# Reading a nanobody interface with a PemK/MazF-like toxin

A serine on an accessible strand offers its backbone for hydrogen bonding, amid aromatic side chains and a loop bearing an isoleucine. This site belongs to our target, a PemK-like, MazF-like toxin from a type II toxin-antitoxin system of Atribacteria. Every structure and binding effect described here is computed, not measured.

Target sequence: MRVGDVVRWSNFPDPRYPQPIDKARWFICLGKSSSITPPVFFYIHTTTTQIQKFQPGGPRENHPHLIFNAGEFGFEETCIIDCTEDFYSYSESDINRNASNIEIKGKLDKSTLIAIYNMINESSNIPKATKRIIRESLGLIGITGLKQPK

Starting nanobody: DVQLVESGGGLVQAGGSLRLSCAASGFTISNSYMYWGRQAPGKGREWVSGIWAGSGSRAYASSVKGRFTISRDNAKNTLYLQMNNLKPEDTALYYCAKARGRYFLPPVVGDNDYWGQGTQVTVSS

Here is the predicted structure of the unmutated complex.
Amino acid sequence: MRVGDVVRWSNFPDPRYPQPIDKARWFICLGKSSSITPPVFFYIHTTTTQIQKFQPGGPRENHPHLIFNAGEFGFEETCIIDCTEDFYSYSESDINRNASNIEIKGKLDKSTLIAIYNMINESSNIPKATKRIIRESLGLIGITGLKQPK
Amino acid sequence: DVQLVESGGGLVQAGGSLRLSCAASGFTISNSYMYWGRQAPGKGREWVSGIWAGSGSRAYASSVKGRFTISRDNAKNTLYLQMNNLKPEDTALYYCAKARGRYFLPPVVGDNDYWGQGTQVTVSS
């Protein structure tokens, strides 16, 4: 698991439900905290079922977002990220425990990661401390010059 | 209503142990990310340890790894922090917290998370 990985998680263990979700969930890894034990990874979820909300006239038209076409970066279906939503976090222990259901499908390039950070940085819904950790994580993979969290 | 009530703090000599408890009501703790934080006089809030919803996976700040153990009892809806080999620098108000929303970002302490009143731990040298 590395920053920028495109992740497919089958049989996703959602604690809101008594059984794993029978549909795979897709994530992009945006950061890693290694100042704690074990390390924790941070993800943004993708969706295929809400794309119409971002179309002209839709209720989320003006949300910072990015659409990925089927085949890009390992995505199997056209999908979208809403850069105003909360992140998911999982410990390295959780990732290892679920390794048989977690597949790395691809990796975003640096320019796409920069675009995602810039959109996250514009969101008032995301804490500055969260933006700071993502910025630092991108710095560790050689992405420099990112704007300070706002 | 979400309520978190800490107990088990006190005065202890360096090298000693304490077990903190946090009785939770108004939600099921196994469905939430729960964590312990602490605040020493004149300092900011410090994340100490957390436990994930569902899986019960645990994480620790480097300063307490190997000395502190977070756990929960789902039947009692209670969070615990076993603190061993206590040091004077562990002196702080300890509070339990419930993350707002479905995720948390350790070691970030969320200003809008749900907090208890705290229990004082004082470690004498």
């Amino acid at each position: 698991m590395r920053v920028g990985d495109v992740v497919r998680w089958s049989n996703f263990p959602d604690p809101r439900y008594p059984q794993p979700i029978d549909k795979a969930r897709w994530f992009i890894c945006l950061g890693k905290s290694s100042s704690i034990t074990p390390p924790v990874f941070f993800y943004i979820h993708t969706t295929t079922t809400q794309i119409q909300k971002f179309q002209p006239g839709g209720p989320r038209e003006n949300h910072p977002h990015l659409i990925f076409n089927a085949g890009e970066f390992g995505f199997e279906e056209t999908c979208i990220i809403d850069c105003t939503e909360d992140f998911y976090s999982y410990s390295e222990s959780d990732i290892n425990r679920n390794a048989s259901n977690i597949e790395i499908k691809g990796k975003l390039d640096k320019s796409t990661l920069i675009a995602i950070y810039n959109m996250i940085n514009e969101s008032s819904n995301i804490p500055k401390a969260t933006k700071r950790i993502i910025r630092e994580s991108l710095g560790l993979i050689g992405i420099t010059g990112l704007k300070q969290p706002k | 209503d979400v309520q978190l009530v800490e107990s088990g703090g006190g005065l202890v000599q360096a090298g000693g142990s304490l077990r903190l408890s946090c009785a939770a009501s108004g939600f099921t703790i196994s469905n939430s990310y729960m964590y312990w934080g602490r605040q020493a006089p004149g300092k900011g809030r410090e994340w100490v340890s957390g436990i994930w919803a569902g899986s019960g996976s645990r994480a620790y700040a480097s300063s307490v790894k190997g000395r502190f153990t977070i756990s929960r009892d789902n039947a009692k809806n209670t969070l615990y922090l076993q603190m061993n080999n206590l040091k004077p620098e562990d002196t702080a108000l300890y509070y339990c917290a419930k993350a707002r929303g479905r995720y948390f970002l350790p070691p970030v302490v969320g200003d809008n998370d749900y907090w208890g009143q705290g229990t004082q731990v004082t470690v004498s040298s």

Numbering is sequential along each chain. Each trial alters the parent, the best design so far, and substitutions carry forward only where stated.

## Trial 1: S57Y

Ser57, in the binder's CDR2, hydrogen-bonds to target Asp94 and Arg97. Does S57Y leave affinity intact?

Prediction: No, affinity drops sharply. No reliable complex emerges, perhaps because a large ring cannot fit where the small hydroxyl meets these charged residues.

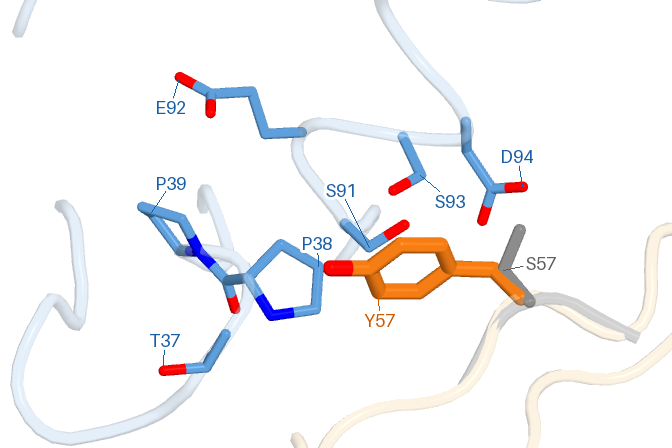
S57Y overlaid on the parent's pose, with the old side chain gray, the new one orange and target residues, including Ser91 and Asp94, blue. Each close-up shows one of several predicted models, with close polar atoms joined by dashes; the text follows the consensus of the predictions, so the two can differ.

## Trial 2: P107D

Pro107, in the binder's CDR3, rests against target Ile36. With P107D, is binding increased, decreased or unchanged?

Prediction: Decreased. The binder's placement becomes uncertain, and a charge probably suits this nonpolar neighbor poorly.

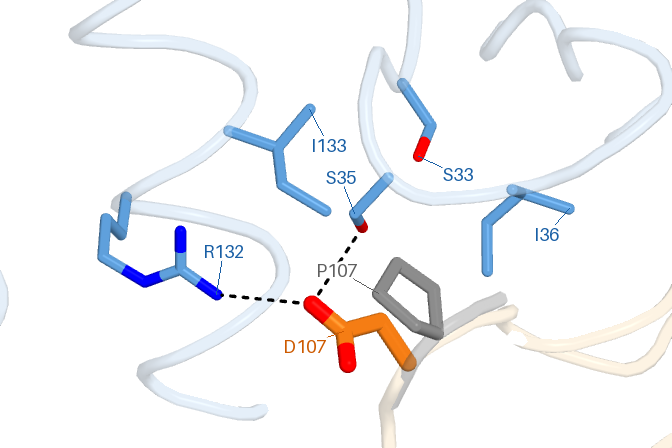
P107D with target Ile36, Arg132 and Ile133.

## Trial 3: R58S, Y103V, P107W

Binder Arg58 grazes target Thr37 and Pro38, while binder Tyr103 and Pro107 meet target Asp86 and Ile36, respectively. Are R58S, Y103V and P107W together expected to increase affinity?

Prediction: No, a large decrease is expected. There is no dependable structure, and the three effects cannot be separated.

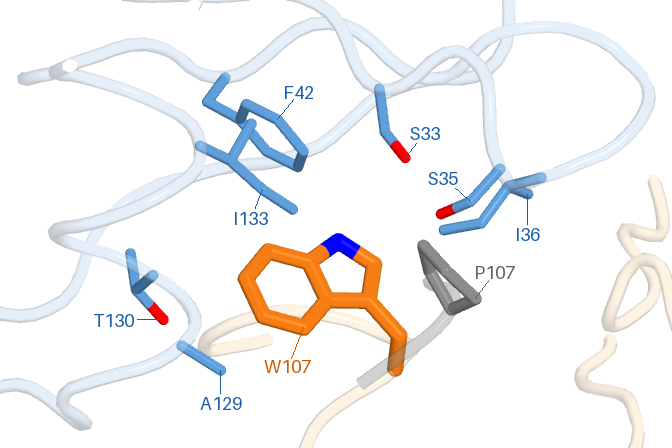
P107W with target Ile36, Phe42 and Ile133.

## Trial 4: A59Y

Ala59 of CDR2 lightly brushes target Ile36, Thr37 and Pro38. If you try A59Y, what do you anticipate?

Prediction: A steep decline. The binder finds no clear position, which suggests little spare room beside this target loop.

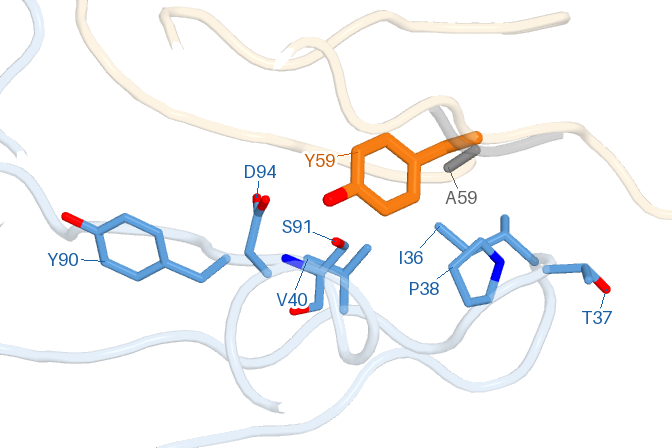
A59Y overlaid on the parent's pose, with target Ile36, Thr37 and Pro38.

## Trial 5: G56D, P106F, P107G

Binder Gly56 has no lasting contact. In CDR3, Pro106 skims target Ser33, Ile36, Val40 and Phe42, and its neighbor Pro107 leans on target Ile36. Do G56D, P106F and P107G weaken or strengthen the grip?

Prediction: They weaken it greatly. The complex is poorly defined. Losing both prolines may reshape CDR3, though no single substitution can be blamed.

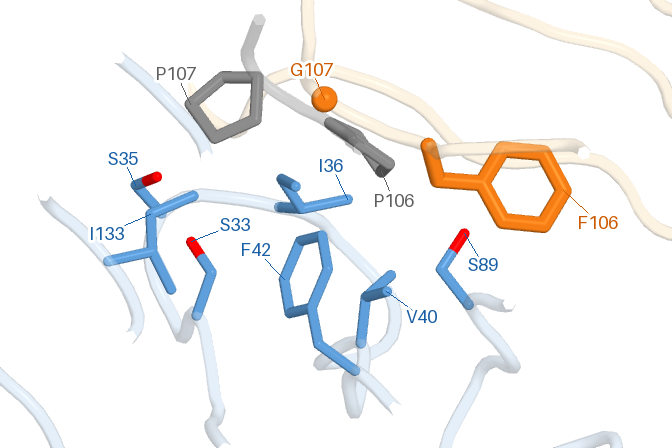
P106F and P107G with target Ile36, Val40 and Phe42.

## Trial 6: P106Y

Binder Pro106 lies just within reach of target Ile36, Val40 and Phe42. Is P106Y a downgrade from the parent?

Prediction: Yes, a major downgrade. No trustworthy arrangement results. Although the patch is hydrophobic, tyrosine may be too large, or the loop may need proline's bend.

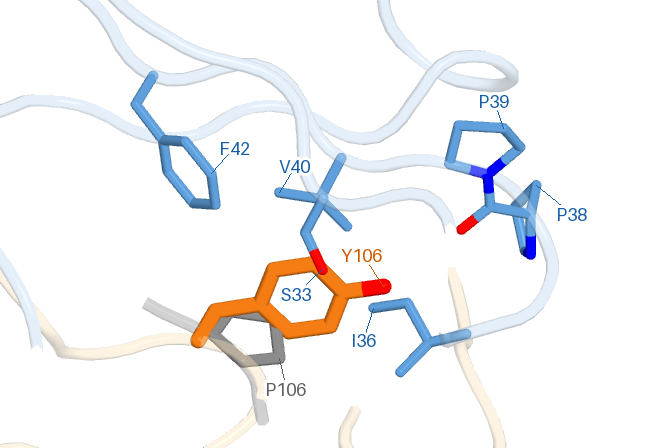
P106Y overlaid on the parent's pose, with target Ile36, Val40 and Phe42.

## Trial 7: L105F, P106F, V108I

Flanking the lightly engaged Pro106, binder Leu105 contacts target Phe42 and Thr130, and binder Val108 contacts target Ala129. Does affinity survive L105F, P106F and V108I?

Prediction: No, it falls steeply. The binding geometry is unresolved, and three enlarged side chains may jointly crowd the surface.

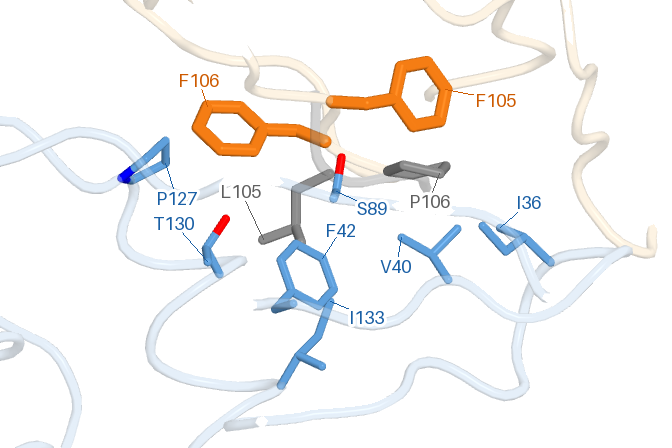
L105F and P106F with target Val40, Phe42 and Thr130.

## Trial 8: F104G

Phe104 of CDR3 hydrogen-bonds through its backbone to target Ser89. How would you classify the effect of F104G on binding?

Prediction: Increased, and this variant becomes the parent. Gly104 keeps the backbone bond. Binder Trp52 gains a hydrogen bond to target Ser89 but loses packing against target Tyr90 and Ser91, while binder Tyr103 bonds to that tyrosine. Removing the ring plausibly lets CDR3 settle along the strand.

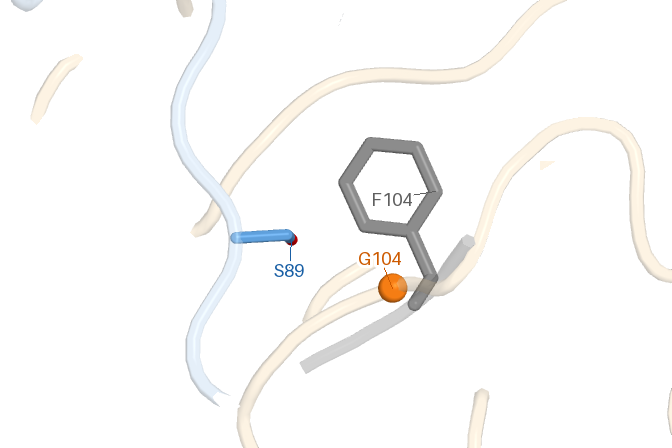
F104G with target Ser89.

## Trial 9: P107G

In this parent, binder Pro107 sits against target Ile133. Should P107G raise affinity?

Prediction: No, a decrease is expected. Gly107 only grazes target Ile36, binder Pro106 loses its packing there, and binder Tyr103 leaves target Tyr90. Glycine may loosen this version of the loop.

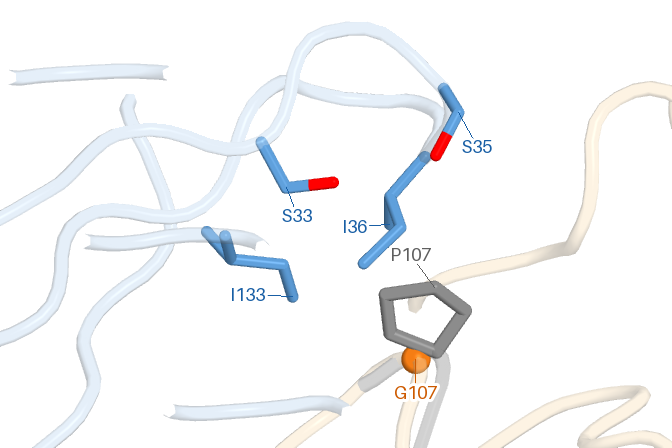
P107G with target Ile36 and Ile133.

## Trial 10: P106F

Binder Pro106 now nestles against target Ile36 and Val40. What outcome would you anticipate from P106F alone?

Prediction: A large decline. The binder cannot be placed reliably. Phenylalanine fares like tyrosine, pointing to bulk or the loss of proline as the likely problem.

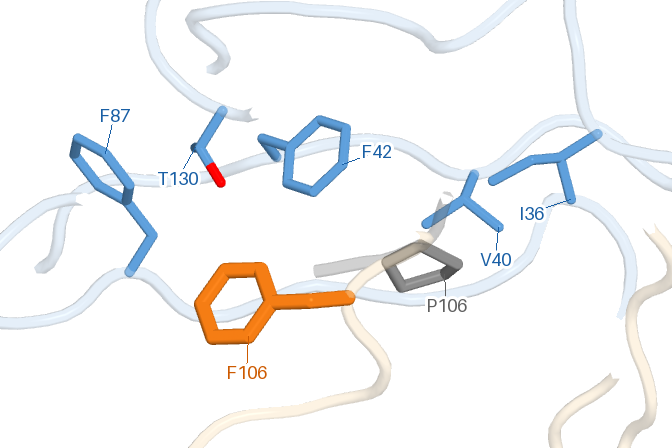
P106F with target Ile36, Val40 and Phe42.

## Trial 11: W52S, R58T, P106W

Trp52 of CDR2 covers target Val40 and hydrogen-bonds to target Ser89. Binder Arg58 skims target Thr37 and Pro38, and binder Pro106 meets target Ile36 and Val40. Do W52S, R58T and P106W tighten or loosen the hold?

Prediction: They loosen it severely. No convincing complex forms. Either removing one tryptophan or adding the other could contribute.

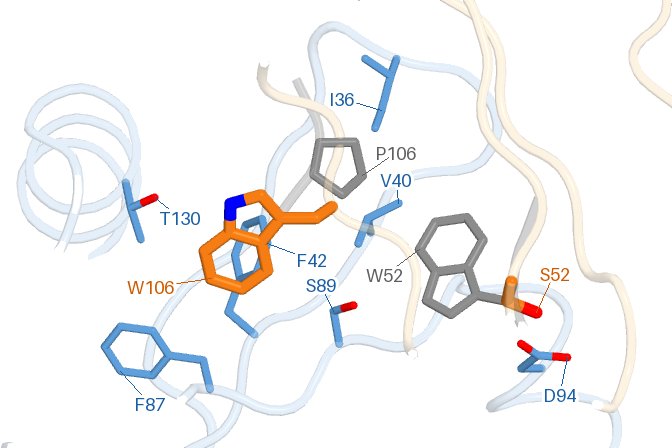
P106W and W52S overlaid on the parent's pose, with target Val40, Phe42 and Ser89.

## Trial 12: P106L

P106L puts a nonaromatic, hydrophobic side chain where the binder's proline touches target Ile36 and Val40. Should it count as a downgrade?

Prediction: Yes, a large one. The docking is ambiguous, so hydrophobicity apparently cannot replace proline's compact, constrained ring.

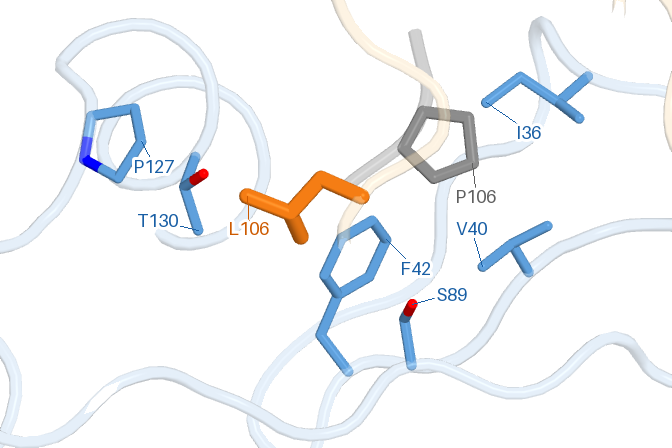
P106L with target Ile36, Val40 and Phe42.

## Trial 13: R58T, L105H, G110D

Binder Arg58 brushes target Thr37 and Pro38, binder Leu105 lies against target Phe42 and Phe87, and binder Gly110 has no consistent partner. Do R58T, L105H and G110D leave affinity as it is?

Prediction: No, affinity increases, and all three carry forward. His105 bonds through its backbone to target Ser89, binder Asp110 reaches target Pro127, and binder Thr58 grazes target Pro38. The new CDR3 contacts may outweigh hydrogen bonds lost elsewhere, but credit belongs to the set.

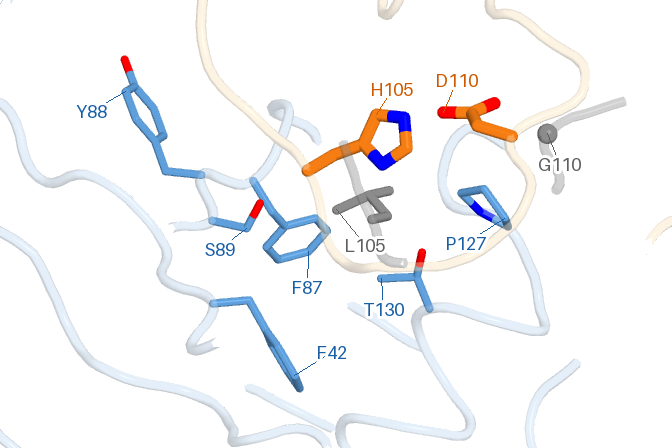
L105H and G110D with target Phe42, Ser89 and Pro127.

## Trial 14: P107G

Binder Pro107 now contacts target Ile36 and Val40. In this parent, does P107G increase binding, decrease it or leave it unchanged?

Prediction: Binding increases, and the substitution is kept. Gly107 scarcely reaches target Ile36, but binder Tyr103 gains contacts with target Ser89 and Tyr90, and binder His105 with target Phe42. Binder Ser55 loses its bond to target Asp94. Given trial 9, flexibility here seems to help only with suitable neighbors.

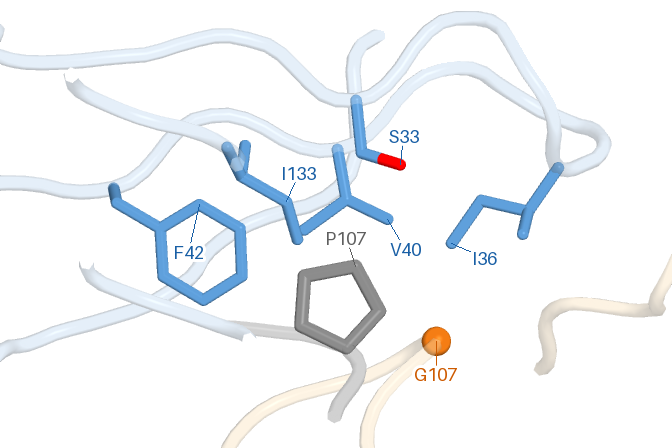
P107G with target Ile36, Val40 and Phe42.

## Trial 15: I29F, W52N, Y103G

Ile29 of CDR1 makes no persistent contact. Binder Trp52 and Tyr103 both engage target Ser89 and Tyr90, among other residues. Would you expect higher affinity from I29F, W52N and Y103G?

Prediction: No, a large decrease is expected. Binder Phe29 stays unengaged, while Asn52 and Gly103 retain only glancing contacts. Stripping both aromatic rings from the strand is the likely cost.

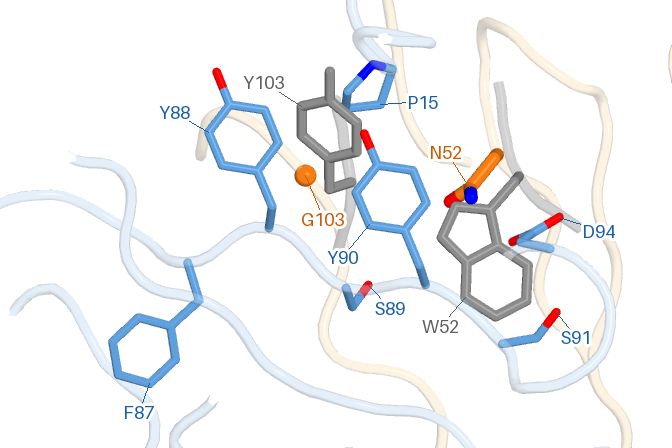
W52N and Y103G with target Pro15, Ser89 and Tyr90.

## Trial 16: Y103G, H105L, P106W

Binder Tyr103 lies along the target strand, and binder Pro106 touches target Val40 and Phe42. Binder His105 sits among target Phe42, Phe87, Ile126 and Pro127, hydrogen-bonding to target Asp86 and Thr130. What do you anticipate from Y103G, H105L and P106W?

Prediction: A sharp decline. In the binder, Gly103 makes little contact and Leu105 packs without histidine's hydrogen bonds. Its Trp106 contacts target Val40 and Ser89 as its Trp52 loses interactions there, suggesting that one tryptophan displaces the other.

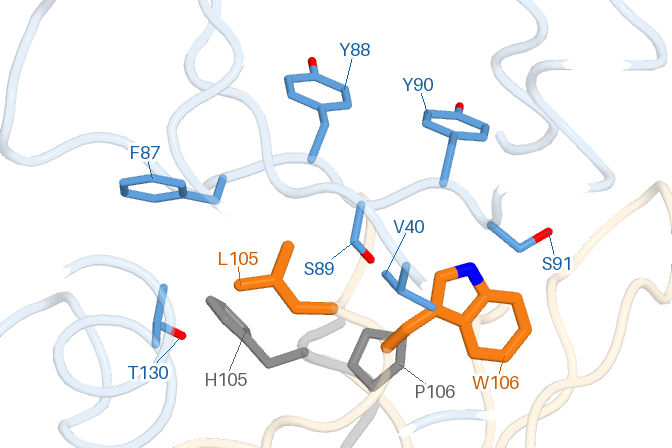
H105L and P106W with target Val40, Phe87 and Ser89.

## Trial 17: G104M

The backbone of binder Gly104 bonds to target Ser89. Does G104M strengthen or weaken the grip?

Prediction: It weakens it greatly, leaving no well-defined binding mode. Glycine outranks both methionine and phenylalanine, so this position probably needs its small size or backbone freedom.

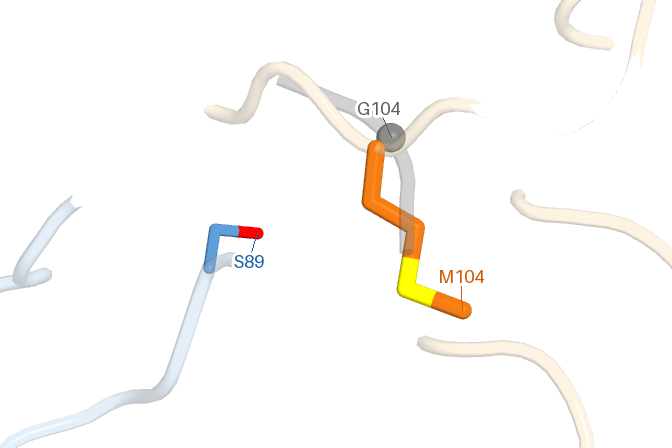
G104M with target Ser89.

## Trial 18: Y103G

Binder Tyr103 rests on target Pro15, Tyr88 and Tyr90, and its backbone bonds to target Ser89. Is Y103G alone a step down?

Prediction: Yes, a downgrade. Gly103 merely brushes target Asp86 and Phe87, and binder Arg102 loses target Pro15. The ring appears to brace this stretch of CDR3.

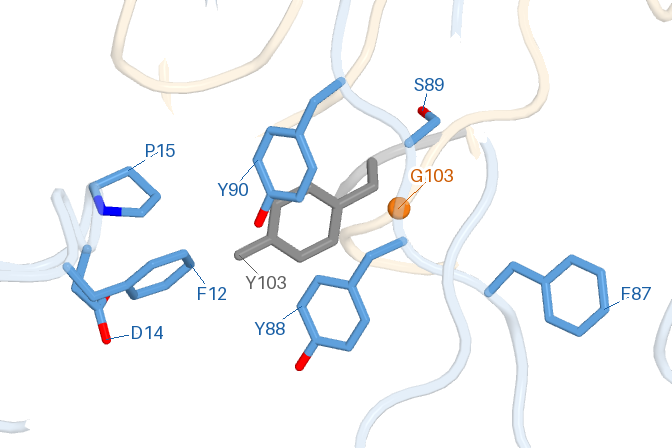
Y103G with target Pro15, Tyr88 and Tyr90.

## What this target wants

The best design comes from trial 14. It carries R58T, F104G, L105H, P107G and G110D, has a confidently modelled interface, and is predicted to bind far better than the start.

Final nanobody: DVQLVESGGGLVQAGGSLRLSCAASGFTISNSYMYWGRQAPGKGREWVSGIWAGSGSTAYASSVKGRFTISRDNAKNTLYLQMNNLKPEDTALYYCAKARGRYGHPGVVDDNDYWGQGTQVTVSS

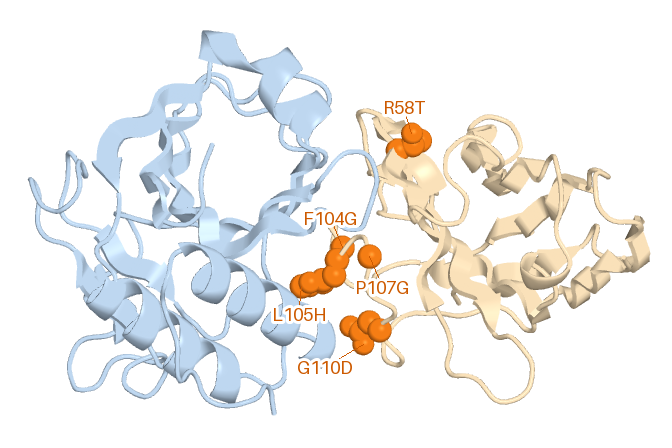
The final complex, with the target pale blue, the binder pale orange and side chains that differ from the start as orange spheres.

The predictions favor a binder that gathers hydrogen bonds around target Ser89, with aromatic Trp52 and Tyr103 covering that strand and a glycine at binder position 104. Binder His105 combines packing with polar bonds to target Asp86 and Thr130, although its benefit appears only together with Thr58 and Asp110. The framework also takes part, with Trp47 against target Ile36, and its Tyr60 and Lys65 at target Thr37.

Elsewhere, the predictions favor compact residues: binder Ser57 by target Asp94, binder Ala59 by the target's Ile36 loop, and binder Pro106 on target Val40 and Phe42. They argue against bulky side chains at binder positions 57, 59, 104 and 106, even beside hydrophobic surface. At binder position 107, aspartate fares poorly and glycine helps in one parent but hurts in another, so a substitution there is worth retesting whenever its neighbors change.